Designing an antibody against a bacterial tyrosine phosphatase

A tryptophan sits in a surface loop of this bacterial protein tyrosine phosphatase, offering a broad ring to pack against and an NH for hydrogen bonding. Our binder is an antibody Fv modelled against that loop and its neighbours. All structures and binding effects here are computed, not measured.

Target: MKILFVCLGNICRSPAAEGVARVVVKELAEEITFDSAGLGNWHIGKPPHKPMRQVAAEKGYPIDDLSARQVKSTDFQEFDWIVAMDSSNLEELKRLKDLYGGKAQLSMLLDPKNHGQKDVPDPYYGDMDLFYESFGLIERAVPDFLRKL

Starting Fv: VH: EVQLQESGPSLVKPSQTLSLTCSVTGDIDEDLQPSWIRKFPGNKLEYMGYINYRDRTDYHPSLKSRISITRDTSKNQYYLQLNSVTTEDTATYYCASDWLDVWGAGTTVTVSS VL: DIVLTQSPATLSVTPGDSVSLSCRASQSVFILLHWYQQKSHESPRLLIKYASRLESGIPSRFSGSGSGTDFTLSINSVETEDFGMYFCQQSYENPYTFGGGTKLEIK

Numbering runs sequentially along each chain. Antibody residues carry VH or VL; unlabelled ones, such as that tryptophan, Trp42, are the target's. Each variant is built on and compared with the template, the best design so far.

What does VH Gln33→Asn do? The glutamine, in CDR-H1, packs against Lys46.

Result: predicted affinity falls, and the variant has no reliable pose. Asparagine keeps the amide but is a carbon shorter, which may cost it reach in this setting.

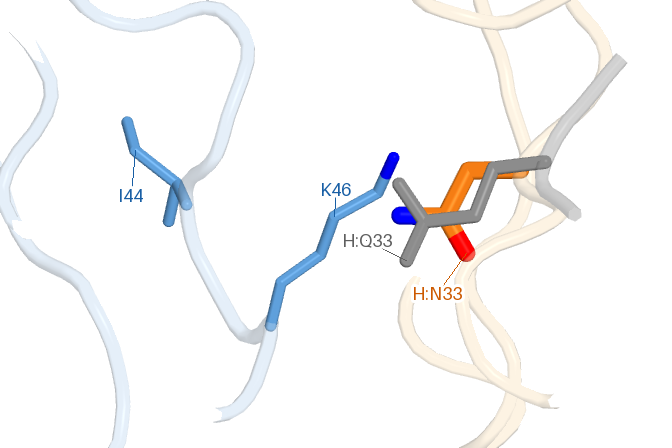
VH Gln33→Asn near Ile44 and Lys46, with the old side chain gray, the new one orange and target residues blue. Here and below, any dashes link polar atoms that lie close in one sampled model; the text goes by what most predictions agree on, which may be fewer bonds.

How does VL Ser91→Ile + Tyr92→Arg fare? In CDR-L3, the serine packs and hydrogen-bonds with Trp42. The tyrosine hydrogen-bonds to Glu92 and Arg95, and through its backbone to Gln70.

Result: a predicted loss, with the binding mode uncertain. Isoleucine has no hydroxyl for Trp42, and arginine could repel Arg95; either might be responsible.

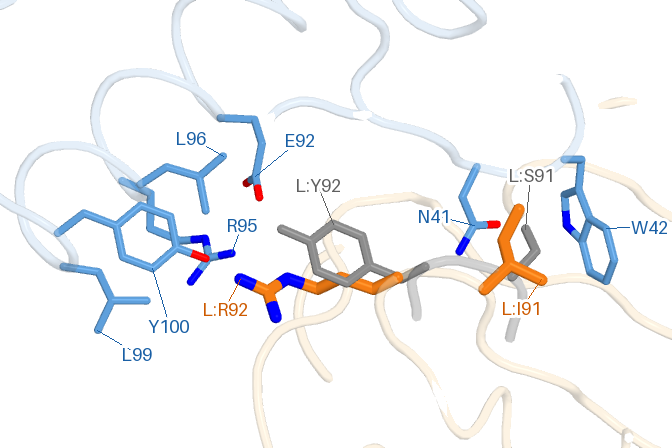
VL Ser91→Ile and Tyr92→Arg, with Asn41, Trp42, Glu92 and Arg95.

What about VH Tyr53→Asn + VH Asp98→Asn + VL Tyr96→Ser? VH Tyr53 rests on Lys46 and Pro47, and VH Asp98 forms a salt bridge with Lys46. VL Tyr96 packs on Asn41 and Trp42 and hydrogen-bonds to the Asn41 backbone.

Result: predicted binding is weaker, and no dependable pose emerges. Giving up two rings and a charge pair plausibly removes too much support.

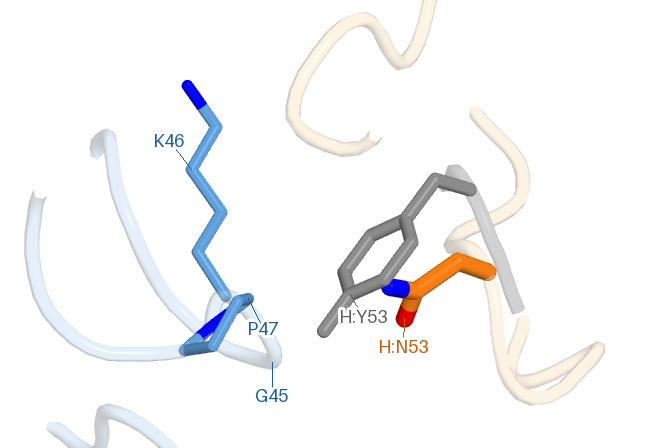
VH Tyr53→Asn beside Gly45, Lys46 and Pro47.

What happens with VH Trp99→Glu? This CDR-H3 tryptophan lies against Trp42, His43 and Tyr124.

Result: predicted affinity rises, and the variant becomes the template. Glutamate touches the same residues and adds hydrogen bonds to His43 and Tyr124, although a few packing contacts elsewhere shift or vanish. Both partners have polar groups on their rings, so a slim hydrogen-bond acceptor probably suits them better than a bulky indole.

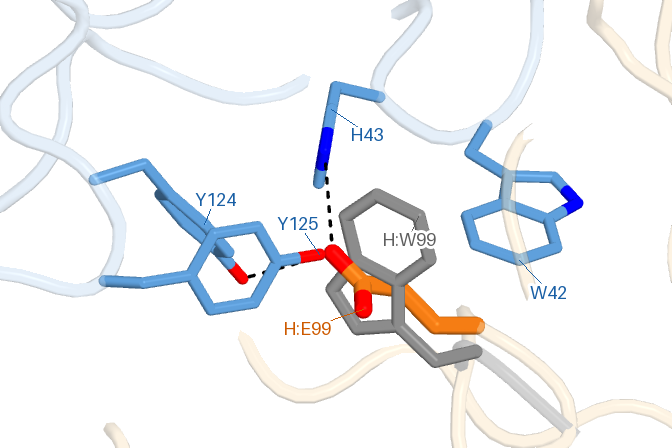
VH Trp99→Glu among Trp42, His43, Tyr124 and Tyr125.

Where does VH Glu30→Tyr + VH Glu99→Phe + VL Phe30→Leu lead? VH Glu30 pairs with Arg53, VH Glu99 hydrogen-bonds to His43 and Tyr124, and VL Phe30 packs on Leu39 and Glu92.

Result: a large predicted loss, without a trustworthy pose. The likely costs are two missing carboxylates and a smaller nonpolar surface.

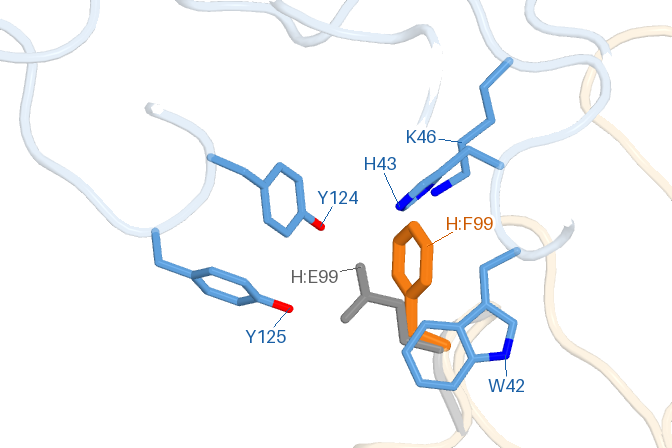
VH Glu99→Phe overlaid on the template's pose, near Trp42, His43 and Tyr124.

What is the effect of VH Gln33→His + VL Ser28→Trp + VL Phe30→Lys? VH Gln33 touches Lys46, VL Ser28 hydrogen-bonds to Arg95, and VL Phe30 lies on Leu39 and Glu92.

Result: the variant ranks far worse and cannot be placed with confidence. Lysine may be a poor cover for Leu39, and tryptophan may crowd Arg95.

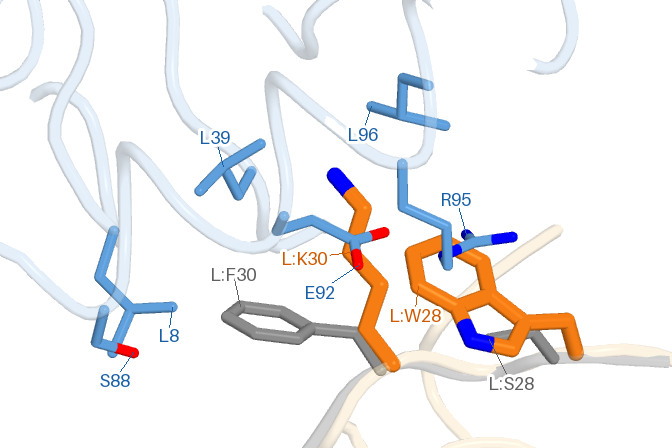
VL Ser28→Trp and Phe30→Lys overlaid on the template's pose, with Leu8, Leu39, Glu92 and Arg95.

How about VH Asp31→Glu + VH Tyr53→His + VL Asn94→Ser? VH Asp31 only brushes Lys46 and Pro47, VH Tyr53 packs on both, and VL Asn94 grazes Asn41.

Result: predicted affinity is essentially unchanged, so the template stays. The longer glutamate packs on Pro47 and reaches Arg53 for a salt bridge, while the histidine and serine make only faint contact. The new charge pair and the lost tyrosine packing may cancel.

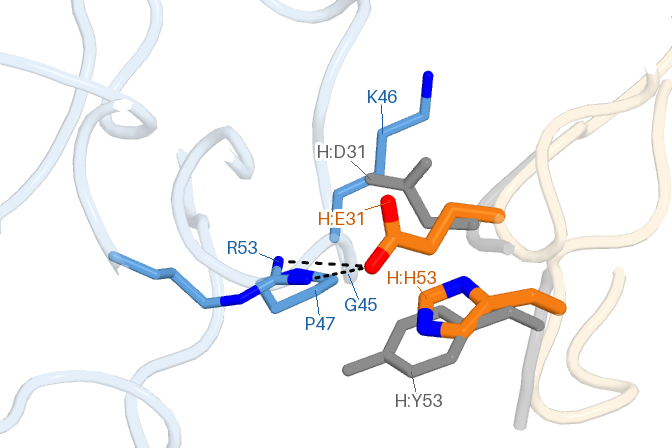
VH Asp31→Glu and Tyr53→His, with Gly45, Lys46, Pro47 and Arg53.

What comes of VH Leu100→Phe + VL Leu32→Phe + VL Asn94→Ser? VH Leu100 has no stable contact in this template, VL Leu32 sits on Gly40, and VL Asn94 lightly touches Asn41.

Result: predicted binding is much stronger, and all three mutations carry forward. VL Phe32 spans Leu8, Leu39 and Gly40, and its neighbours VL Phe30 and VL Ile31 now pack on Leu8. VH Phe100 just skims Trp42, as VL Ser94 does Asn41. Fuller burial of the leucine patch is a plausible explanation, though no variant isolates it.

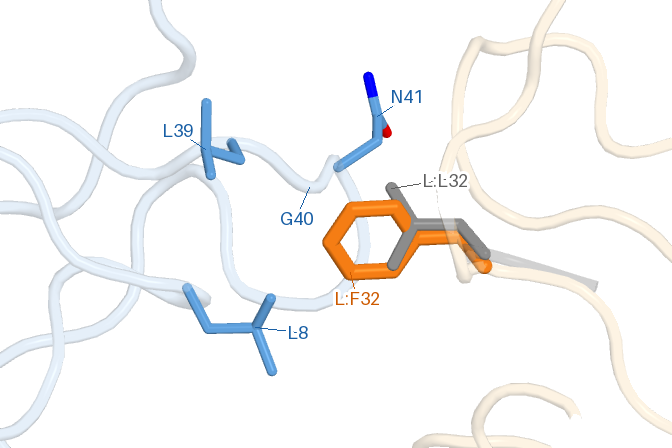
VL Leu32→Phe with Leu8, Leu39, Gly40 and Asn41.

What does VH Asp31→Glu + VH Asp58→Tyr + VL Arg53→Ile change? VH Asp31 grazes Lys46 and Pro47, VH Asp58 has no regular partner, and VL Arg53 packs on Tyr125.

Result: the combination is predicted to impair binding. Glutamate again bridges to Arg53, but the tyrosine scarcely meets Ile44 and Gly45, and isoleucine loses Tyr125. Arginine's long side chain may be what reaches that ring.

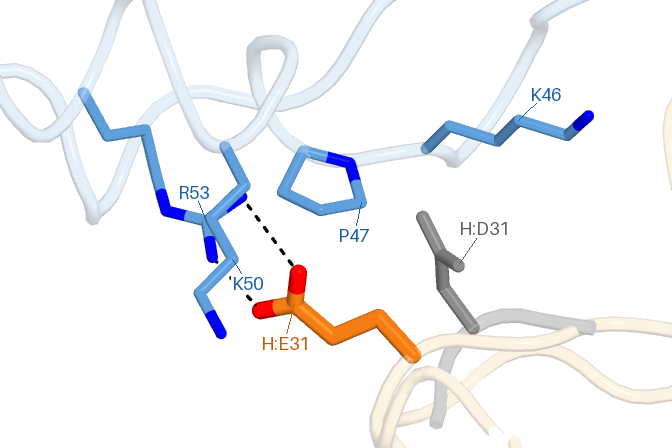
VH Asp31→Glu with Lys46, Pro47, Lys50 and Arg53.

How does VH Asp31→Glu + Leu32→Asp + Pro34→Trp compare? Of these CDR-H1 residues, the aspartate is at the fringe of Lys46 and Pro47, and the others make no lasting contact.

Result: a predicted gain, giving a new template. VH Glu31 packs on Lys50 and pairs with Arg53, and VH Asp29 gains a salt bridge to Lys50. Neither VH Asp32 nor VH Trp34 steadily touches the target. They may reshape the loop and present its acids better to this basic helix; the glutamate cannot take sole credit.

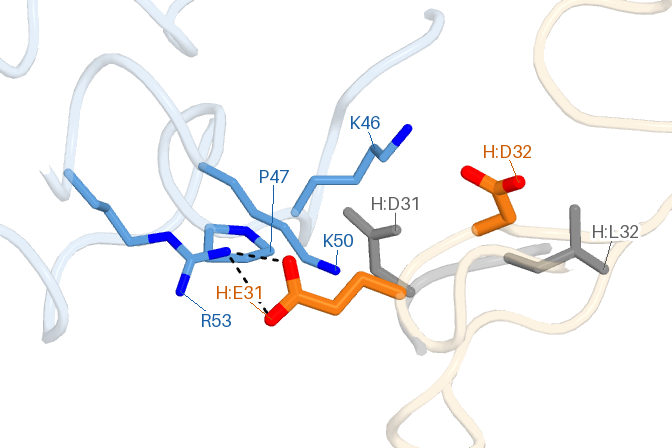
VH Asp31→Glu and Leu32→Asp, with Lys46, Pro47, Lys50 and Arg53.

What follows from VH Glu31→Arg + VL Ser91→Ala + VL Tyr92→Phe? VH Glu31 engages Lys50 and Arg53. VL Ser91 packs on Trp42 and shares a backbone hydrogen bond with Asn41, while the VL Tyr92 backbone bonds to Gln70.

Result: predicted affinity falls sharply, leaving no credible pose. A positive charge facing Lys50 and Arg53 is a likely culprit, though two hydroxyls also disappear.

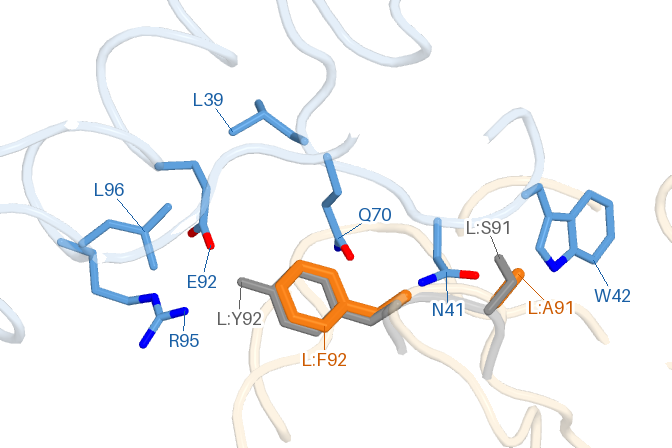
VL Ser91→Ala and Tyr92→Phe overlaid on the template's pose, with Asn41, Trp42, Gln70 and Glu92.

And VH Glu31→Asp + VH Glu99→Tyr + VL Arg53→Thr? VH Glu31 pairs with Arg53, VH Glu99 packs on Trp42 and His43 and hydrogen-bonds to the latter, and VL Arg53 leans on Tyr125.

Result: predicted binding is far weaker. The aspartate meets Lys46 and Pro47 instead of Arg53, the VH Asp29 bridge to Lys50 breaks, and threonine misses Tyr125. Tyrosine keeps the contacts of VH Glu99, so contacts reveal no penalty there. The lost salt bridges may account for much of the drop.

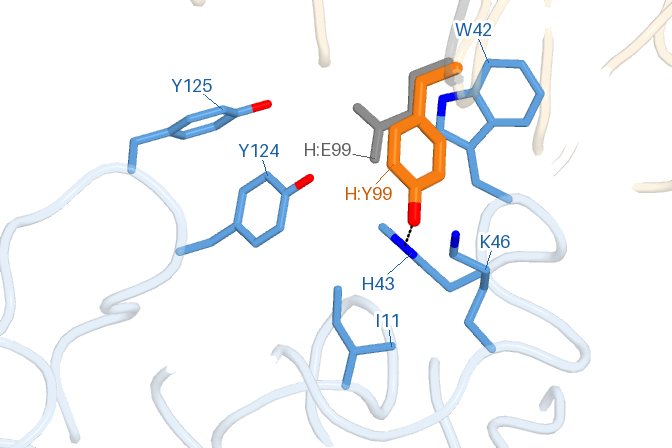
VH Glu99→Tyr with Trp42, His43, Tyr124 and Tyr125.

What does VH Tyr53→Gly + VL Ser91→Tyr + VL Tyr96→Glu bring? VH Tyr53 covers Pro47, while VL Ser91 and VL Tyr96 both hydrogen-bond to Asn41 and pack on Trp42.

Result: this variant ranks worse. Glycine loses Pro47, VL Tyr91 hardly touches the loop, and VL Glu96 keeps a hydrogen bond to Asn41 but not the packing. The fit around Trp42 probably loosens, and the salt bridge to Lys50 goes too.

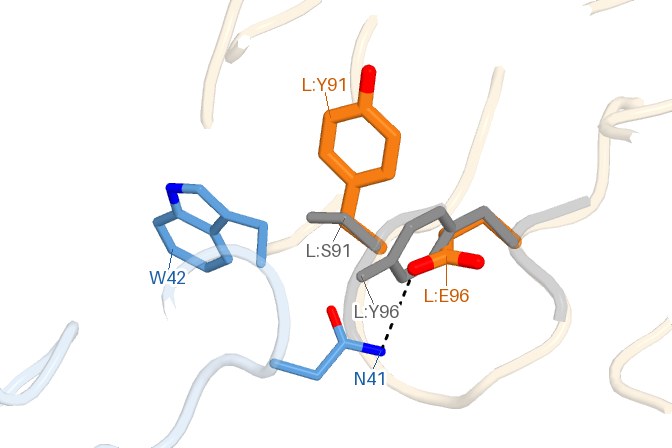
VL Ser91→Tyr and Tyr96→Glu beside Asn41 and Trp42.

How does VH Glu99→Pro + VL Phe32→Tyr + VL Ser94→Asp perform? VH Glu99 contacts Trp42 and His43, VL Phe32 covers Leu8, Leu39 and Gly40, and VL Ser94 brushes Asn41.

Result: a steep predicted loss, with the pose unresolved. Proline's side chain cannot hydrogen-bond to His43 and may distort CDR-H3, while tyrosine brings a hydroxyl to a nonpolar patch.

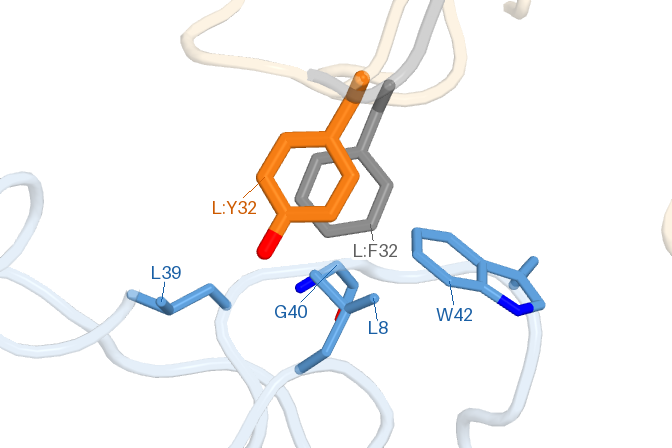
VL Phe32→Tyr with Leu8, Leu39, Gly40 and Trp42.

What about VH Gln33→Asn + VL Tyr96→Phe? VH Gln33 now hydrogen-bonds to the Trp42 backbone. VL Tyr96 packs on Asn41 and Trp42 and hydrogen-bonds to Asn41.

Result: the pair is predicted to improve binding and is kept. Asparagine preserves the backbone bond, phenylalanine keeps the packing without the hydrogen bond, and VH Phe100 settles against Trp42. The ring at VL 96 thus seems to matter more than its hydroxyl. VH Gln33→Asn alone ranked worse on the starting Fv, so either the altered loop accommodates it or the phenylalanine outweighs its cost.

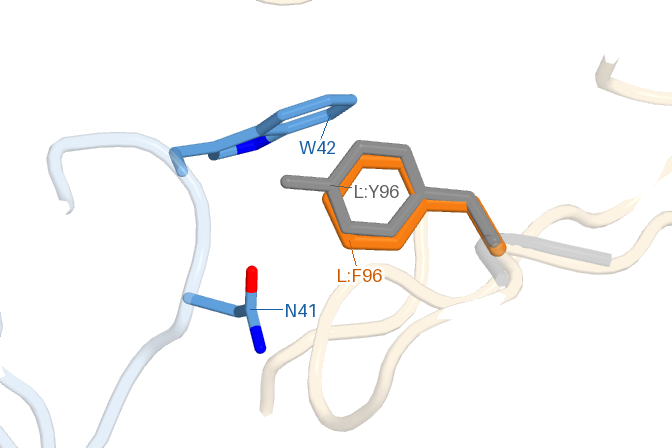
VL Tyr96→Phe beside Asn41 and Trp42.

This variant is the best overall, with a confidently modelled interface and far stronger predicted binding than the start. It carries VH Glu31, Asp32, Asn33, Trp34, Glu99 and Phe100, plus VL Phe32, Ser94 and Phe96.

Final Fv: VH: EVQLQESGPSLVKPSQTLSLTCSVTGDIDEEDNWSWIRKFPGNKLEYMGYINYRDRTDYHPSLKSRISITRDTSKNQYYLQLNSVTTEDTATYYCASDEFDVWGAGTTVTVSS VL: DIVLTQSPATLSVTPGDSVSLSCRASQSVFIFLHWYQQKSHESPRLLIKYASRLESGIPSRFSGSGSGTDFTLSINSVETEDFGMYFCQQSYESPFTFGGGTKLEIK

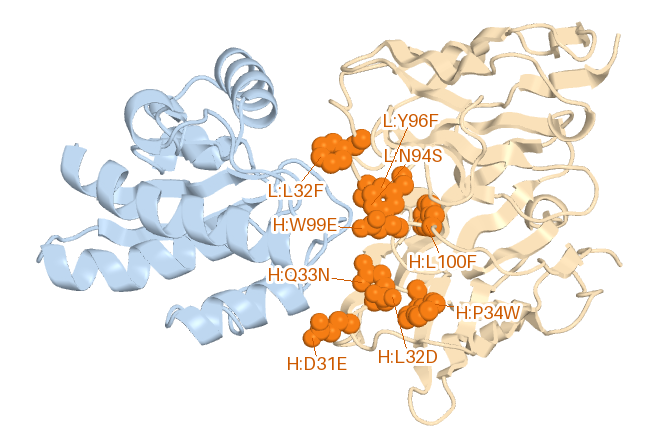
The final complex, with the target pale blue, the Fv pale orange and side chains that differ from the start as orange spheres.

The predictions favor a binder that encloses Trp42 with rings at VL 50, VL 96 and VH 100, and with hydrogen bonds from VL His34 and the small VL Ser91. They favor phenylalanines at VL 30 and VL 32 over Leu8 and Leu39, and glutamate at VH 99 for His43 and Tyr124. The basic side is best met by acids: VH Asp29 for Lys50, VH Glu31 for Arg53 and VH Asp98 for Lys46. At the rim, VH Tyr53 covers Pro47, VL Arg53 reaches Tyr125, and VL Tyr92 bonds to Gln70 and Glu92.

The predictions disfavor a ring at VH 99. More tentatively, since these mutations came in groups, they argue against positive charge at VH 31, bulk at VL 91, polar groups over the leucine patch, and removing the ring at VL 96 or shortening VL Arg53.